Mutating an antibody Fv against a DUF2188 domain-containing protein

The target was a DUF2188 domain-containing protein from Bradyrhizobium sediminis.

Target sequence: MSIRRDTWYVAFRHPNGLPEAYARASRTFATELEAKQFAAERLVDGCDDVTAGTLNPHQPKRIIGSSQLPRWLGIDK

Starting Fv, with each chain numbered sequentially: VH: EVQLVESGGGLVKPGGSLKLSCAASGFTFEIFYMSWVRQTPEKRLEWVAMIKPVEGTTYYPDSVKGRFTISRDNAKNTLYLQMSSLRSEDTAMYYCARVDLGGAFAYWGQGTLVTVSS VL: DIQMTQSPASQSASLGESVTITCLASQTISKFLAWYQQKPGKSPQLLIYAASNLADGVPSRFSGSGSGTKFSFKISSLQAEDFVSYYCQQSYSYPYTFGGGTKLEIK

Backbone model:
């Protein structure tokens, strides 16, 4: 039995011109909803290269690139 | 389609109170920051409140802090603005807005008019 | 608070011309600037976010540029429907603040 509860990740880069602007960072979540909430918050903060996806053992596997993120969040397009 | 519909505006005397509502549809409400923005009779735009989707952290400019309270009910897809100690300078069209894209207001409702007059 | 100084307050132009509107921030706002269009009797509509990115569905004749404290918004090849009001807004720090607006009028 897995001891990990997190099956989603969101990865991002802080925006240029702010402290930590050059570091890629990530955070993990137990649910898709939590991942969506965090990703949307990163868009408000102006983060770059926001991506998301699943972690083992979640099935089906999903990878949401930055170009697909708006559609995944339910933003028009 | 994204829709935001404000209601609850009206005429109120100085010192009075009023509660605005914003019904949201067409998107997953509980993942987005939501905001109230007002437009004065002189056509100036002023941000008046913002609320996070989770934990309920709220933000206000000094002009309304302590008098206005933003809140949300994620189960009802509804945003609220409780206004108290109203002043004539609070007279404006009040818009509900969804916040995304670098803190820009990507979607706005049609607005609800609040008039504070003796 | 960050003051946004938008100029000009009004501008006349003819169909097919280009116009530029400027916003100056009282301190750096990096690229956290948006531009809005507002037609009479309607709510504002987002045109540009993060200084230079067109919002979805916005015609390419609209553009934005700048970073730091000085920002420009340009409309090329003016159409009849463009003769309305425009606002900038910063989102670098709370409170979020708007420019005073620019009314674009047809000659």
């Amino acid at each position: 039995m897995s001891i990990r509860r997190d099956t989603w990740y969101v990865a991002f880069r802080h925006p240029n011109g702010l402290p930590e602007a050059y570091a890629r960072a990530s955070r993990t979540f137990a649910t898709e909803l939590e991942a969506k909430q965090f990703a949307a918050e990163r868009l408000v903060d102006g983060c770059d290269d926001v991506t998301a996806g699943t972690l083992n053992p979640h099935q089906p596997k999903r990878i949401i690139g930055s170009s697909q993120l708006p559609r995944w969040l339910g933003i028009d397009k | 389609e994204v829709q935001l519909v404000e209601s609850g505006g009206g005429l109120v005397k100085p010192g009075g109170s009023l509660k605005l509502s914003c019904a949201a549809s067409g998107f997953t409400f509980e993942i987005f920051y939501m905001s109230w923005v007002r437009q004065t009779p002189e056509k100036r735009l002023e941000w008046v409140a913002m609320i996070k989707p989770v934990e309920g952290t709220t933000y206000y400019p000094d002009s309304v802090k302590g008098r206005f309270t933003i809140s949300r009910d994620n189960a009802k897809n509804t945003l609220y603005l409780q206004m108290s100690s109203l002043r004539s300078e609070d007279t404006a069209m009040y818009y509900c807005a969804r916040v995304d894209l670098g803190g820009a207001f990507a979607y706005w409702g049609q607005g609800t008019l609040v008039t504070v007059s003796s | 608070d960050i003051q946004m100084t938008q100029s000009p307050a009004s501008q006349s132009a003819s169909l097919g011309e280009s116009v530029t509107i400027t916003c100056l921030a009282s301190q750096t706002i990096s690229k956290f600037l948006a531009w809005y269009q507002q037609k009479p009797g309607k709510s504002p509509q987002l045109l540009i976010y993060a200084a230079s990115n067109l919002a979805d569905g916005v015609p390419s004749r609209f553009s934005g540029s700048g970073s730091g404290t000085k920002f420009s918004f340009k409309i090329s090849s003016l159409q009849a429907e463009d003769f309305v009001s425009y606002y900038c807004q910063q989102s670098y720090s709370y409170p979020y603040t708007f420019g005073g607006g620019t009314k674009l009028e047809i000659k």

All structures and binding outcomes here were computed predictions, and none was measured experimentally.

1. The mutant combining heavy-chain G103S with light-chain F32Y and Y92R was predicted to reduce affinity sharply. In the starting design, heavy-chain Gly103 made a backbone hydrogen bond with target Val44, light-chain Phe32 lay against target Pro15, Asp45 and Gly46, and light-chain Tyr92 had no consistent contact. The mutant could not be placed reliably on the target, so no single mutation could be blamed. The starting design remained the baseline.

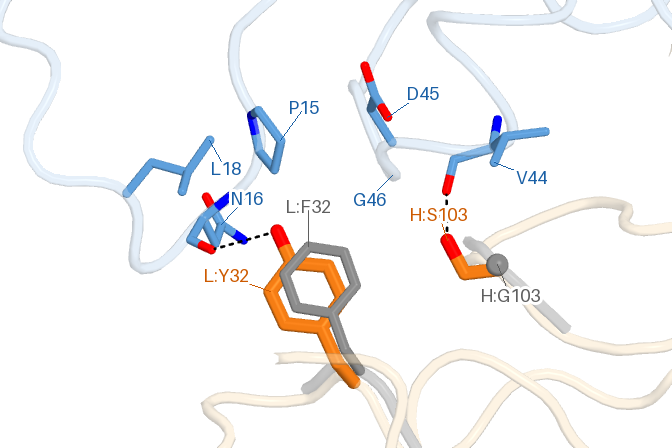
Light-chain F32Y and heavy-chain G103S near target Pro15, Val44, Asp45 and Gly46, with old side chains in gray, new ones in orange and target residues in blue. In every panel, a dashed line is a polar contact in that particular model; the text counts only contacts that most of the models share.

2. With heavy-chain L101N, the target was expected to be held more weakly. Leu101 had only grazed target Leu43, and Asn101 grazed Leu43 and Ile75, while heavy-chain Phe32 lost its packing against target Ala40. A small polar amide was probably a poor partner for these aliphatic side chains. Leucine stayed.

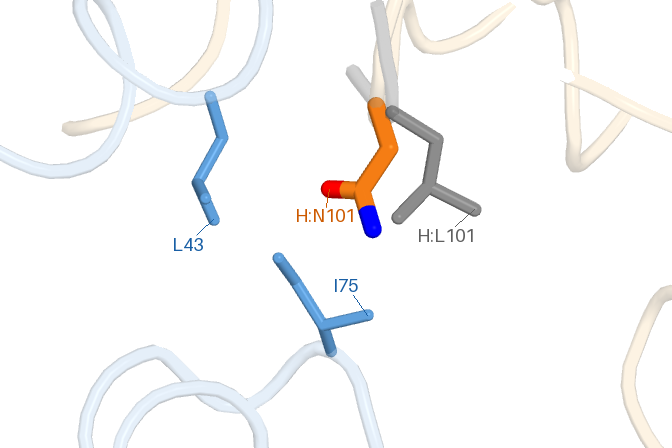
Heavy-chain L101N beside target Leu43 and Ile75.

3. The sequence containing heavy-chain Y33R and R98N plus light-chain Y92G bound far more loosely in the prediction. Heavy-chain Tyr33 had hydrogen-bonded to target Glu41 and packed against Glu41 and Val44, while Arg98 had just brushed target Ile75. Arginine near a glutamate might look attractive on paper, but no dependable complex emerged to show a salt bridge or separate the mutations' effects. All were discarded.

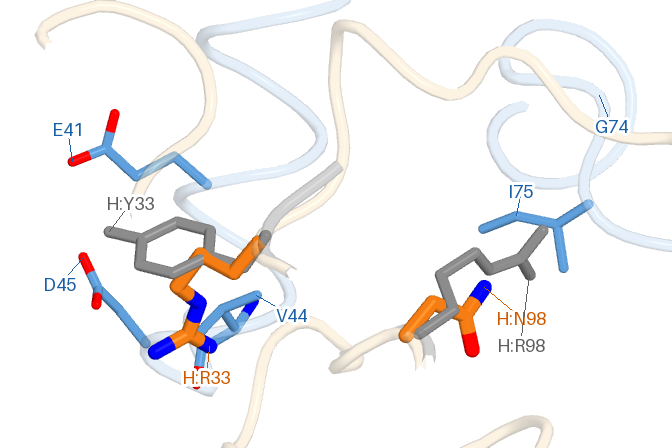
Heavy-chain Y33R and R98N overlaid on the baseline pose, with target Glu41, Val44 and Ile75.

4. The computed effect of heavy-chain R98Q, V99I and G103V was strongly unfavorable for binding. In the baseline, Val99 packed against target Val44, and Gly103 bonded to that residue backbone to backbone. Larger side chains at both positions may have crowded this close approach, although the mutant's placement was too uncertain to check, and R98Q could also have contributed. The baseline was unchanged.

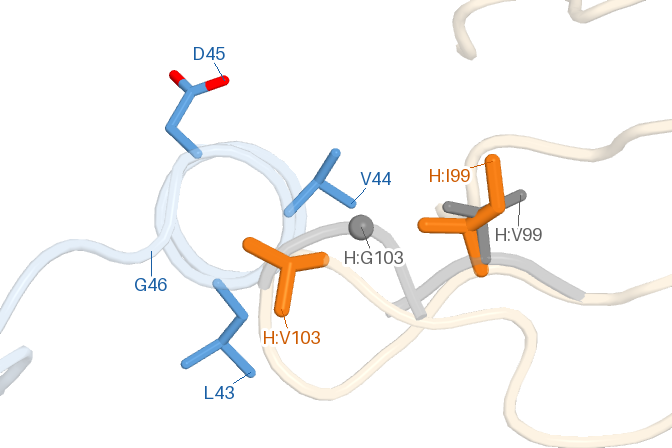
Heavy-chain G103V and V99I superimposed on the baseline pose near target Leu43, Val44, Asp45 and Gly46.

5. Following heavy-chain E30H and I31D, the Fv was predicted to bind much less tightly. Glu30 had rested on target Leu33 and made a backbone hydrogen bond to Gln37, and Ile31 had nestled among target Lys36, Gln37 and Leu73. No credible binding mode was found for the mutant. Replacing the packed isoleucine with a short, charged aspartate was plausibly costly, but it was not tested apart from E30H. Neither was kept.

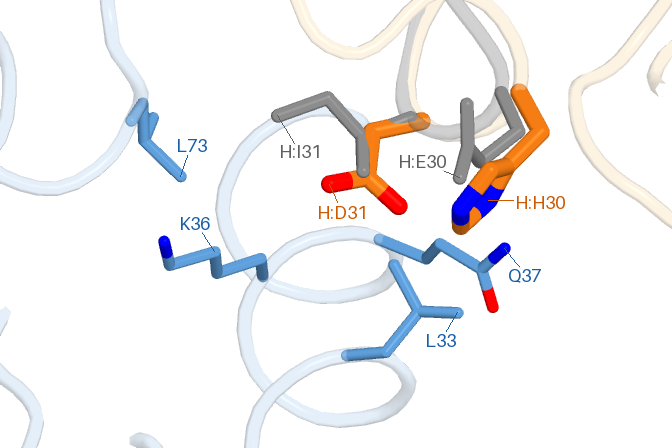
Heavy-chain I31D and E30H laid onto the baseline pose, with target Leu33, Lys36, Gln37 and Leu73.

6. Heavy-chain Y33P with D100E was modelled as an affinity-enhancing change. Pro33 kept the packing on target Val44 but gave up tyrosine's hydrogen bond and packing with Glu41. Glu100 brushed target Val44 and Ile75, as Asp100 had, but no longer Leu43. Elsewhere in the heavy chain, Pro53 settled against target Gln37 and Glu41, Lys52 traded its salt bridge with Glu41 for packing, and Phe32 left Ala40. Removing the bulky tyrosine may have let CDR-H2 sit closer to the target helix, though neither mutation was tested alone. The pair became part of the baseline.

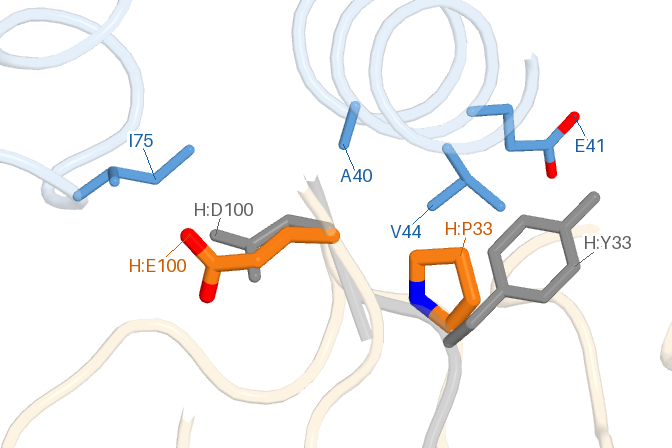
Heavy-chain Y33P and D100E with target Ala40, Glu41, Val44 and Ile75.

7. With heavy-chain G103I, the predicted hold on the target was far weaker. Gly103 had made the backbone hydrogen bond to target Val44, and the mutant had no trustworthy pose. Since this mutation stood alone, the loss belonged to position 103. A bulky, beta-branched side chain probably could not fit where the two backbones met. Glycine was retained.

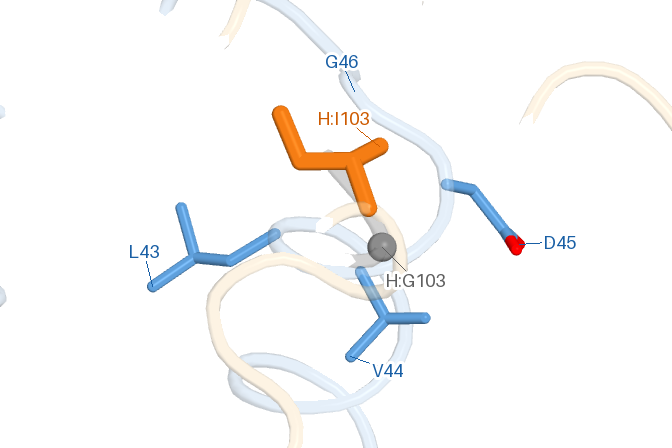
Heavy-chain G103I overlaid on the baseline pose beside target Leu43, Val44, Asp45 and Gly46.

8. The sequence containing heavy-chain R98M bound more loosely in the model. Arginine and methionine both made only glancing contact with target Ile75, so the contacts did not explain the drop. Arginine at the base of CDR-H3 often supports the loop's shape, which may have mattered here. Arg98 stayed.

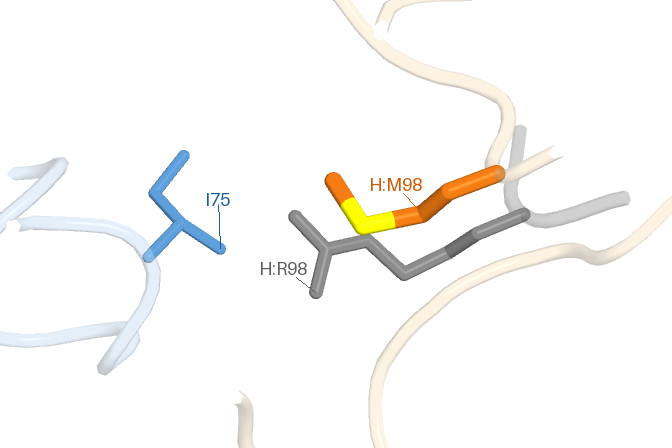
Heavy-chain R98M near target Ile75.

9. The predicted effect of heavy-chain E30F was very unfavorable. Glu30 had packed on target Leu33 and made a backbone hydrogen bond to Gln37, whereas the mutant could not be docked with any certainty. Phenylalanine might seem a natural neighbor for leucine, but a rigid ring perhaps fitted worse than a flexible, polar side chain. The earlier failure involving histidine here was consistent with that idea. The mutation was dropped.

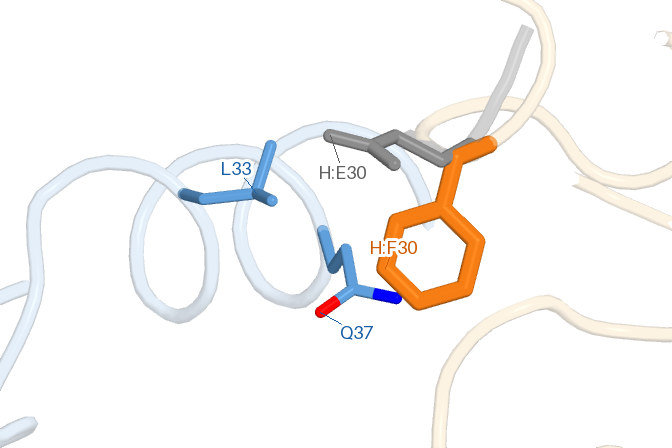
Heavy-chain E30F with target Leu33 and Gln37.

10. Following heavy-chain V54E, V99T and E100K, binding was expected to be much weaker. Val54 had packed on target Gln37 and Val99 on target Val44, with Glu100 at the fringe of Val44 and Ile75. The mutant made both valines polar, reversed a charge and gave no reliable complex. Lost hydrophobic packing, or repulsion between Glu54 and target Glu41, could have contributed, but neither was isolated. The baseline stood.

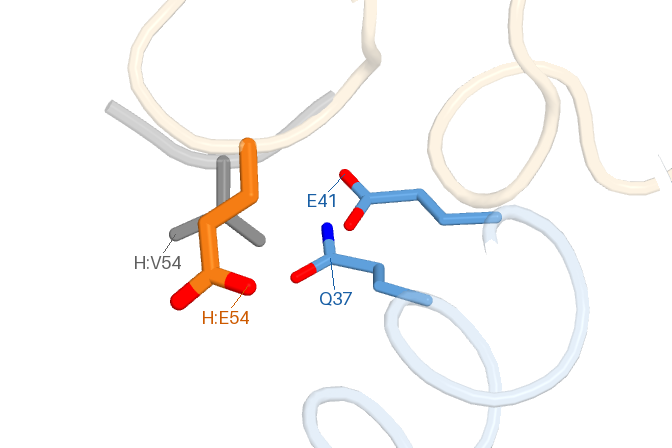
Heavy-chain V54E near target Gln37 and Glu41.

11. Heavy-chain K52N and G102I with light-chain F32Y made a strongly affinity-reducing combination in the prediction. Heavy-chain Lys52 had lain against target Glu41, Gly102 had bonded to the backbone of target Leu43, and light-chain Phe32 had packed on target Pro15 and Gly46. The mutant's pose was unresolved. Light-chain F32Y had now appeared in two poor mutants, but always with other mutations, so it remained only a suspect. Nothing was carried forward.

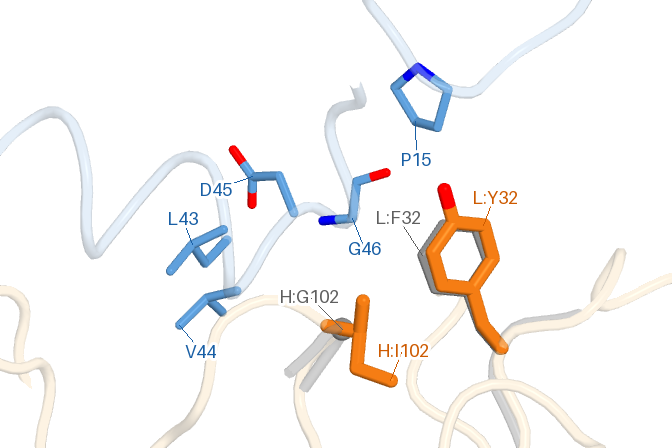
Light-chain F32Y and heavy-chain G102I placed on the baseline pose, with target Pro15, Leu43, Val44 and Gly46.

12. With heavy-chain E55G, G102Y and G103A, the target was predicted to be held more tightly. Position 55 had no consistent contact before or after. Tyr102 kept the backbone hydrogen bond to target Leu43 and added packing on Gly46, whose lack of a side chain can let a ring lie close. Ala103 preserved the backbone bond to target Val44, so a methyl group evidently fitted. Heavy-chain Leu101 now packed on Leu43, while light-chain Phe32 lost target Pro15. The added packing was a plausible source of the gain, but the credit could not be divided. All three mutations entered the baseline.

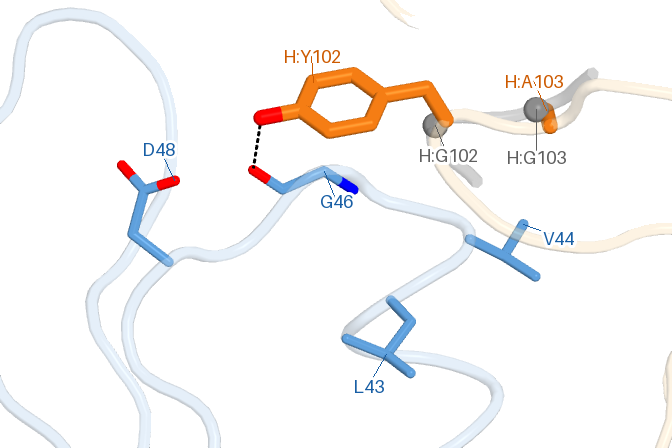
Heavy-chain G102Y and G103A with target Leu43, Val44, Gly46 and Asp48.

13. The sequence containing heavy-chain L101Y bound more tightly in the model. Leu101 had packed only on target Leu43, while Tyr101 reached Ile75 as well. The larger ring apparently spanned the hydrophobic surface between the target's helix and its C-terminal loop. This mutant became the baseline.

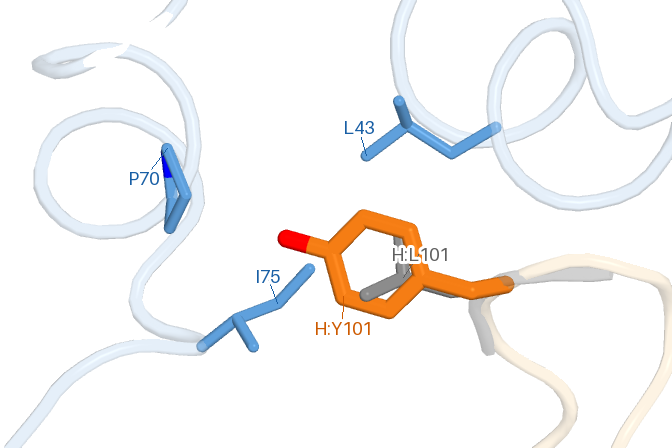
Heavy-chain L101Y among target Leu43, Pro70 and Ile75.

14. The computed effect of heavy-chain Y102W was roughly neutral. Tyr102 by now made backbone hydrogen bonds to target Leu43 and Val44 and packed on Gly46. Trp102 kept all of this and reached target Pro15, but light-chain Phe32 lost its contact with Gly46. The gain and loss may have cancelled out, and tyrosine stayed.

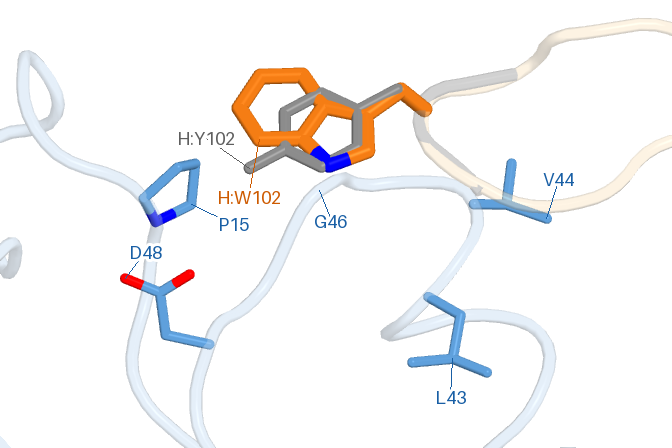
Heavy-chain Y102W with target Pro15, Leu43, Val44 and Gly46.

15. Following heavy-chain Y101K, the Fv was predicted to bind less tightly. Lys101 still packed on target Leu43 but lost the contact that tyrosine made with Ile75. Together with the asparagine result, this suggested that the site preferred a broad nonpolar surface to a polar or charged tip. Tyr101 was kept.

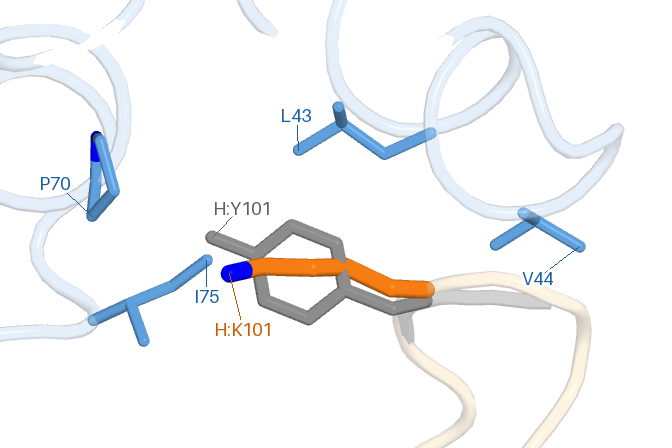
Heavy-chain Y101K near target Leu43, Val44, Pro70 and Ile75.

The best design overall was mutant 13, carrying heavy-chain Y33P, E55G, D100E, L101Y, G102Y and G103A with the original light chain. It had a confidently modelled interface and was predicted to bind far better than the starting Fv.

Final sequence: VH: EVQLVESGGGLVKPGGSLKLSCAASGFTFEIFPMSWVRQTPEKRLEWVAMIKPVGGTTYYPDSVKGRFTISRDNAKNTLYLQMSSLRSEDTAMYYCARVEYYAAFAYWGQGTLVTVSS VL: DIQMTQSPASQSASLGESVTITCLASQTISKFLAWYQQKPGKSPQLLIYAASNLADGVPSRFSGSGSGTKFSFKISSLQAEDFVSYYCQQSYSYPYTFGGGTKLEIK

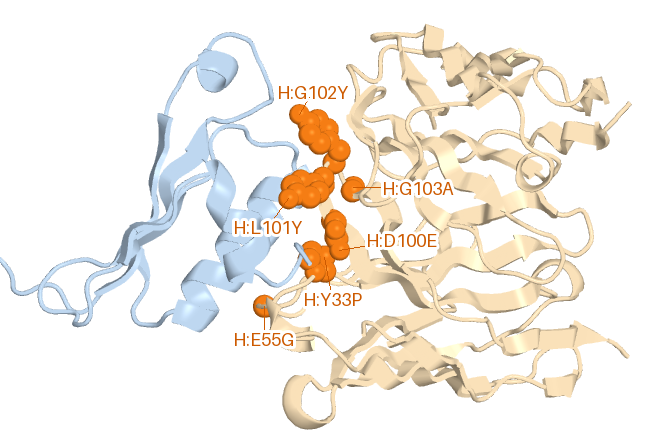
The final complex, with the target in pale blue, the Fv in pale orange and side chains that differ from the start as orange spheres.

For this target, the predictions favored a heavy-chain CDR-H3 that paired its backbone with target Leu43 and Val44 and covered the surrounding hydrophobic surface. That meant tyrosine at 101 to span Leu43 and Ile75, tyrosine or tryptophan at 102 over Gly46, and only glycine or alanine at 103. Heavy-chain Pro33 and Val99 packed on Val44, while Phe32 and Glu100 packed on Ile75.

Along the target helix, the favored design kept heavy-chain Glu30 on Leu33, hydrophobic Ile31 against Lys36, Gln37 and Leu73, and Pro53 and Val54 on Gln37. Heavy-chain Lys52 again formed a salt bridge with target Glu41 in the final model. Light-chain Phe32 covered target Asp45 and Gly46, while light-chain Asp56 sat near target Asp76, a possible repulsion that was never tested.

The clearest things to avoid, according to the predictions, were all in the heavy chain: isoleucine at 103, phenylalanine at 30, asparagine or lysine at 101, and methionine in place of Arg98.